The site on this YhcH/YjgK/YiaL family protein posed a problem of mixed chemistry. Acidic and basic side chains lay among aromatic rings and exposed backbone, so a binder had to cover nonpolar surface while satisfying nearby polar groups. The structures and effects on binding described here were plausible estimates from computation, and none was measured.

Target sequence: MIYDGMAGVERYGGLYRGFDVLIDWLGKNDYRALEAGRHEILGDRVFALAQDATTRRRGDAHYEAHRRYMDLQVDVEGYEAFLVTPGATEPLSPYDEGADKQYLDVAVGNDDEFGGELGHGRFALFVVGEPHMPNLAPAGMEPGPIRKVCFKILADELWD

Starting design, a 64-residue minibinder: MKKDMTLKEAIKYFLKRGYSIIVPPADGGTEYYNIYNLSDDMKKKPVERYAENPEKKLVVIFIN

The modelled binder met the target with three strands and a loop carrying G28 to Y32. Every substitution below was made in the binder.

## Round 1: E31Q, A51M and F62Y

Combining E31Q in the loop, A51M in strand 2 and F62Y in strand 3 sharply decreased predicted affinity. Q31 kept the hydrogen bond to the backbone of target T54 but, being neutral, lost the salt bridge to target R56. M51 still rested on target P94, while Y62 only grazed target D96. The individual effects could not be separated, and the starting design remained the current lead.

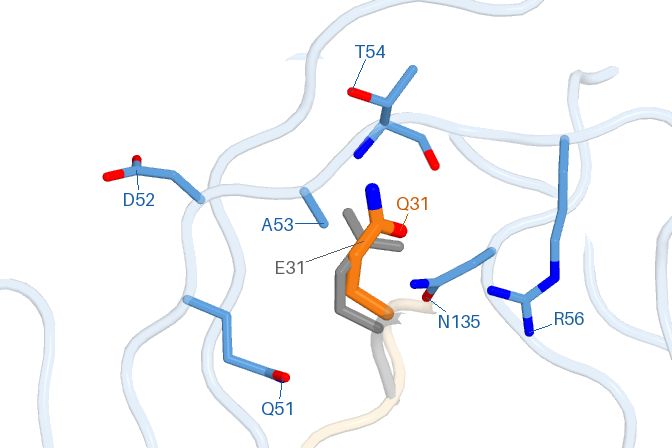
E31Q near target A53, T54 and R56, with the old side chain gray, the new one orange and target residues blue. Here and below, any dashes link polar atoms that lie close in one sampled model; the text counts only contacts that most of the models share.

## Round 2: F62Y

Alone, F62Y outperformed the starting design in silico and became the current lead. Both rings lay against target D96. A hydroxyl might suit this polar neighborhood, but the contacts did not explain the gain.

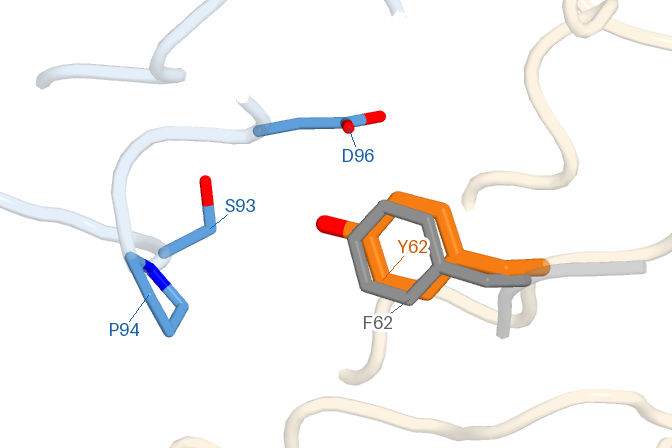
F62Y near target S93, P94 and D96.

## Round 3: E31Q

Predicted affinity decreased with E31Q by itself, and it was discarded. Glutamine stayed against target A53 but lost both the salt bridge to target R56 and the hydrogen bond to target T54. Leaving the arginine without an acidic partner was a likely cost.

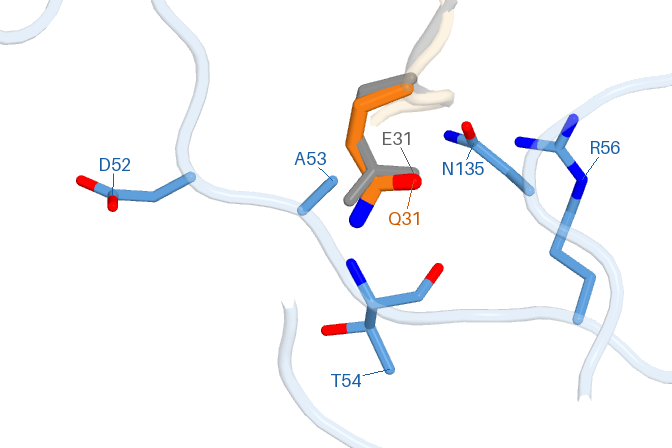
E31Q near target A53, T54 and R56.

## Round 4: Y32E and A51K

The pair Y32E and A51K underperformed badly in silico and was dropped. In the loop, Y32 had covered target R56, H62 and Y103. E32 paired with R56 and hydrogen-bonded to Y103, but approached the like charge of target E64. K51 remained on target P94. The binder shifted, and its G28, G29 and T30 lost backbone hydrogen bonds. Adjacent glutamates or the bulkier lysine could have been responsible.

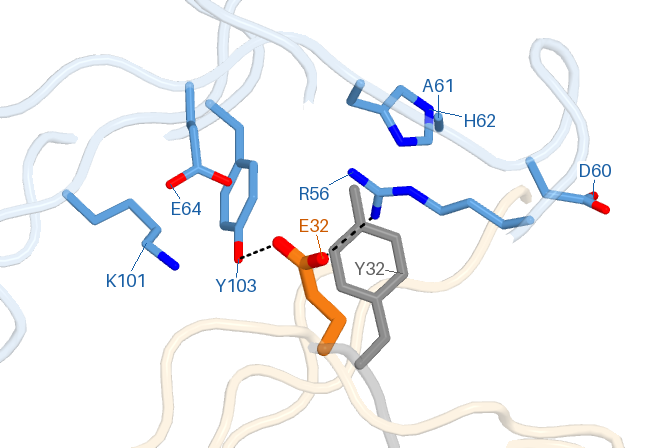
Y32E near target R56, H62, E64 and Y103.

## Round 5: E31Q, Y32E and Y50H

Together, E31Q, Y32E and Y50H increased predicted affinity, and all were carried forward. E32 supplied the salt bridge to target R56 that position 31 gave up, while Q31 held the backbone of target T54. Position 50, in strand 2, made no lasting contact before or after. No substitution could be credited alone, but the result suggested that neutralizing position 31 was acceptable once its neighbor carried the charge.

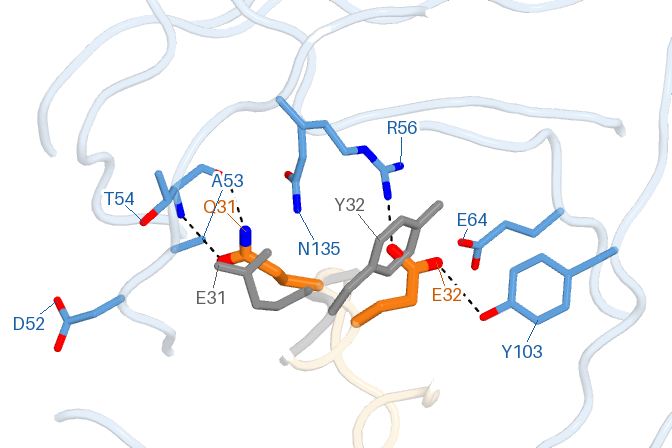
E31Q and Y32E near target T54, R56, E64 and Y103.

## Round 6: D27M and A51F

With D27M and A51F, predicted affinity fell steeply, so neither was kept. Loop position 27 was peripheral in both forms. F51 extended from target P94 onto S93, but binder T30 lost its hydrogen bonds to target N135. The added bulk may have pulled the loop away from its polar partners.

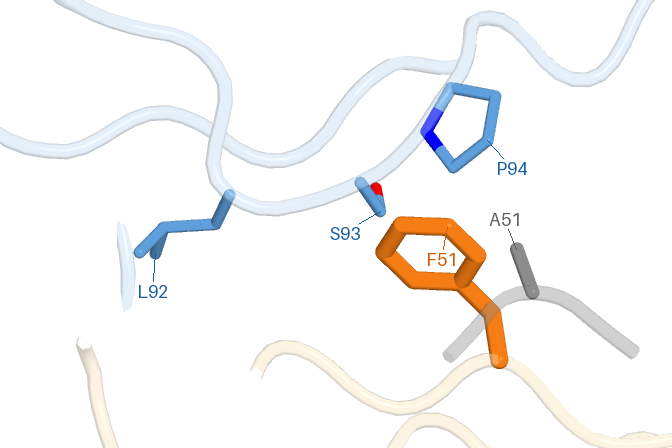
A51F near target L92, S93 and P94.

## Round 7: P24Y and Y62F

The current lead far outperformed a variant with P24Y and Y62F in silico. In strand 1, P24 had touched target Y103, whereas Y24 lay on target A99 and K101 and hydrogen-bonded to the lysine. F62 kept the contacts of Y62, and binder T30 lost a hydrogen bond to target N135. Reversing the gain of round 2 probably contributed.

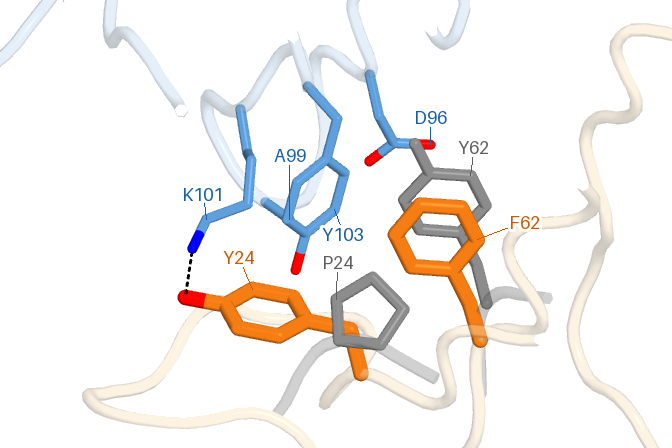
P24Y and Y62F near target D96, A99, K101 and Y103.

## Round 8: E32K

The charge reversal E32K caused a large decrease in predicted affinity and was rejected. Lysine hydrogen-bonded to target H62 and the backbone of target D60, but replaced the salt bridge to target R56 with a like-charge approach. Repulsion apparently outweighed the new bonds.

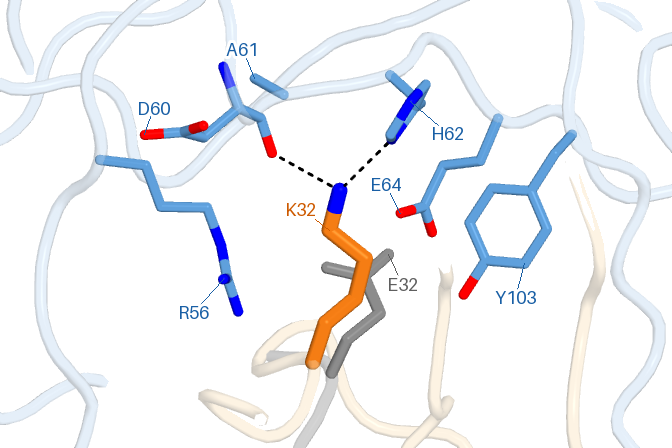
E32K near target R56, D60, H62 and Y103.

## Round 9: I22E, D27E and K56R

A design bearing I22E, D27E and K56R underperformed by a wide margin in silico and was set aside. In strand 1, I22 had packed against target H62 and Y103. E22 stayed there, adding a hydrogen bond to H62 and a salt bridge to target R56. E27 remained peripheral, and the binder's new loop arginine paired with target E90 and D105. However, the binder moved, and its T30 lost hydrogen bonds. Placing a charge against the rings may have cost more than the salt bridges returned.

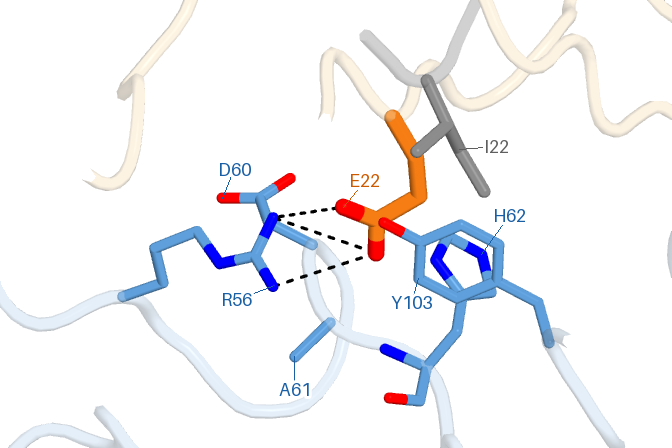
I22E near target R56, H62 and Y103.

## Round 10: Q31S

Shortening a loop side chain with Q31S decreased predicted affinity, leaving the current lead in place. Serine lost the hydrogen bond to the backbone of target T54, presumably for lack of reach. It bonded instead to target N135, while binder T30 lost a bond to that same residue.

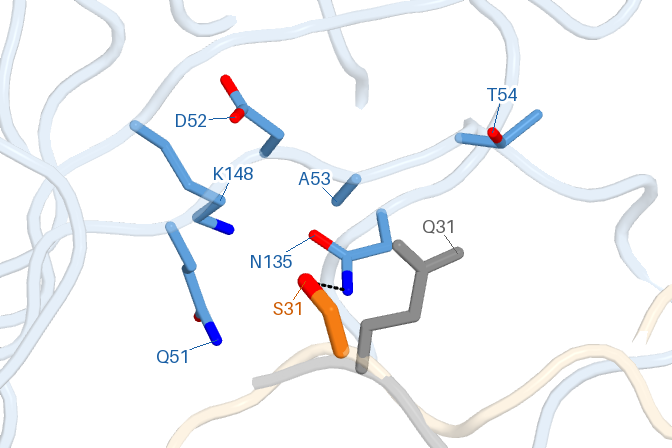
Q31S near target A53, T54 and N135.

## Round 11: P25G and A51H

Predicted affinity dropped greatly with P25G and A51H, and both were abandoned. In strand 1, glycine gave up proline's glancing contact with target K101 and probably loosened the backbone. H51 spread from target P94 onto S93, while binder T30 lost its backbone hydrogen bond to target Q51. Again, a larger residue at position 51 accompanied a loss, though never in isolation.

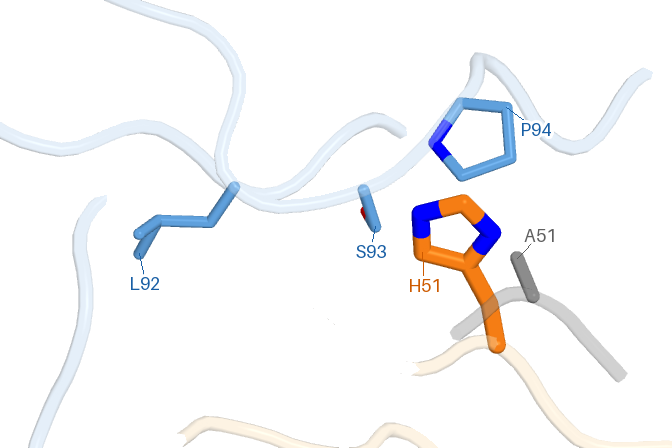
A51H near target L92, S93 and P94.

## Round 12: P24A and N34D

The variant with P24A and N34D outperformed the current lead in silico and replaced it. A24 had less contact with target Y103 than proline, and loop residue D34 only brushed target R56, which N34 had not steadily touched. The benefit may have been indirect: binder G29 regained its backbone hydrogen bond to target K101, and binder E32 settled against target R56 and bonded to the backbone of target H62.

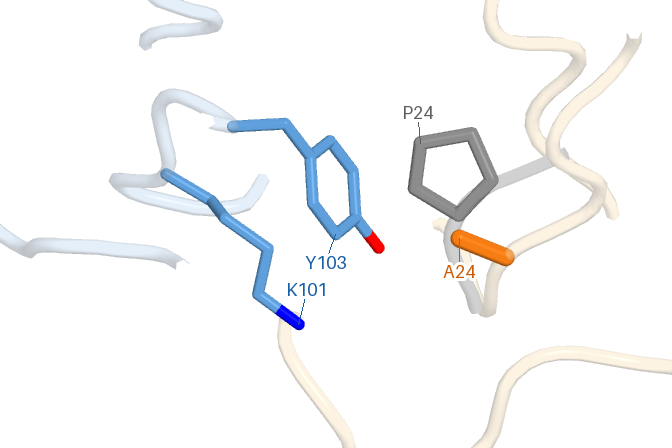
P24A near target K101 and Y103.

## Round 13: R49E and E52W

Introducing R49E and E52W into strand 2 decreased predicted affinity, so neither was retained. R49 had formed a salt bridge with target D96, whereas E49 confronted it with a like charge. Position 52 barely reached target P94 in either form, making the charge reversal the likelier cause.

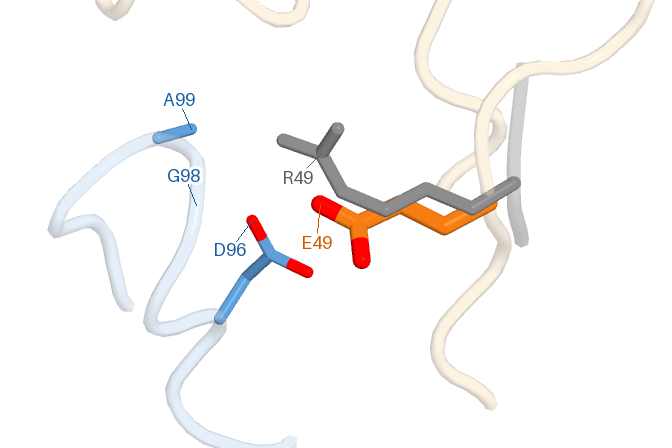
R49E near target D96, G98 and A99.

## Round 14: L58F

In strand 3, L58F underperformed in silico and was not adopted. Phenylalanine kept leucine's contacts with target L92 and S93 and also reached target H62. Binder E32 lost its hydrogen bonds to that histidine, suggesting that the ring disturbed a more useful interaction.

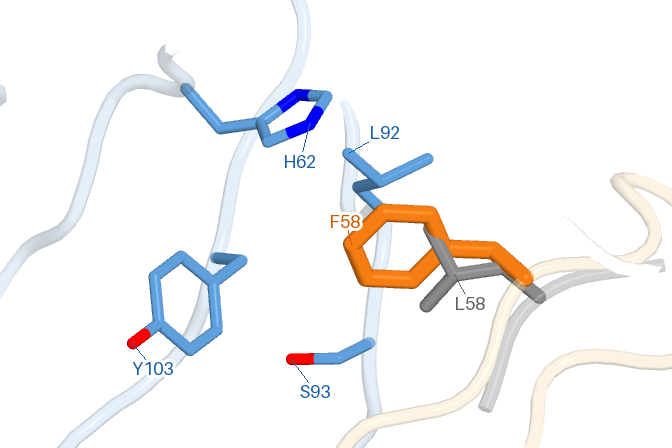
L58F near target H62, L92 and S93.

## Round 15: G29A and V60I

Predicted affinity declined with G29A and V60I, and the current lead stood. A29 preserved the loop's backbone hydrogen bond to target K101, and I60, in strand 3, added target S93 to valine's contact with target Y103. Yet binder T30 lost hydrogen bonds to target Q51 and N135 and its packing on C150. Either enlargement could have unseated it.

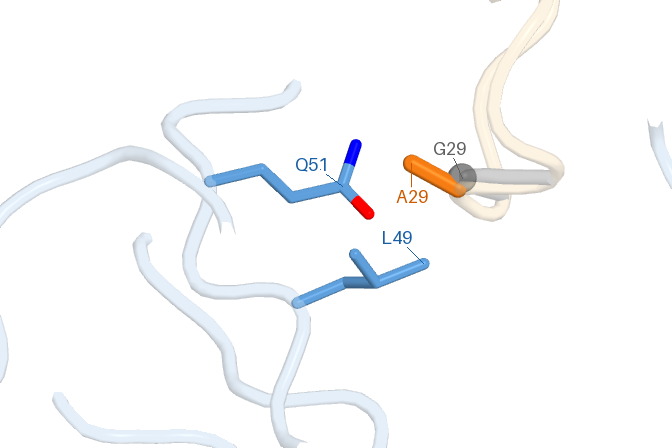
G29A near target L49 and Q51.

## Round 16: T30M and V60I

Pairing T30M with V60I led to severe underperformance in silico, and both were discarded. T30 had bonded to target Q51 and N135 through backbone and side chain alike. Methionine, lacking the hydroxyl, scarcely touched Q51, and the loop also lost its bond to target K101. I60 made the same contacts as in the milder round 15, which pointed to the threonine's removal as the main cost.

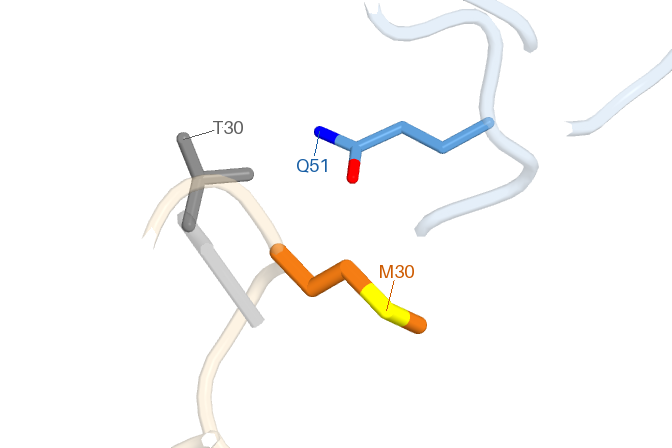
T30M near target Q51, with the old binder laid onto the new pose.

## The final design

The best design came from round 12 and carried P24A, E31Q, Y32E, N34D, Y50H and F62Y. It far outperformed the starting design in silico, and its interface was predicted with confidence.

Final sequence: MKKDMTLKEAIKYFLKRGYSIIVAPADGGTQEYDIYNLSDDMKKKPVERHAENPEKKLVVIYIN

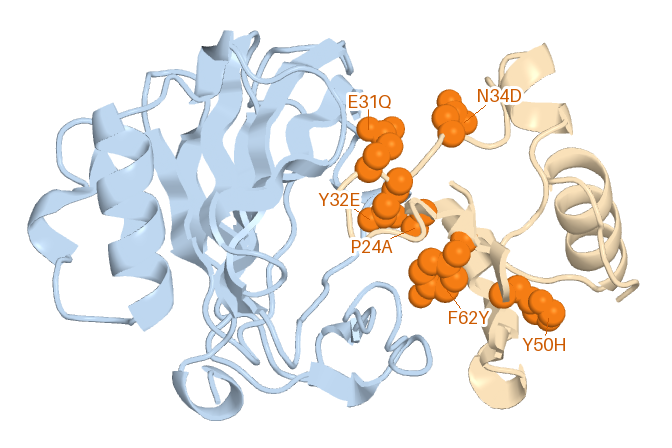
The final complex, with the target pale blue, the binder pale orange and side chains that differ from the start as orange spheres.

The predictions favored a closely fitted polar loop: glycine at binder position 29 beside target K101, threonine at 30 bonding to target Q51 and N135, and a side chain at 31 long enough to reach the backbone of target T54. They also favored complementary charges, with a glutamate facing target R56, best placed at 32, and arginine at 49 facing target D96. Binder K56 paired with target E90 and D105, and binder N53 bonded to the backbone of target L92, although neither was tested alone.

Elsewhere, the predictions favored modest nonpolar side chains: binder I22 and V60 against target Y103, A51 on target P94, and L58 on target L92 and S93. Tyrosine was preferred to phenylalanine at 62, beside target D96. They disfavored like charges opposite target R56 or D96, and extra bulk at binder position 58 or, less certainly, 51 and 60. New contacts seldom paid when they came at the expense of the loop's hydrogen bonds.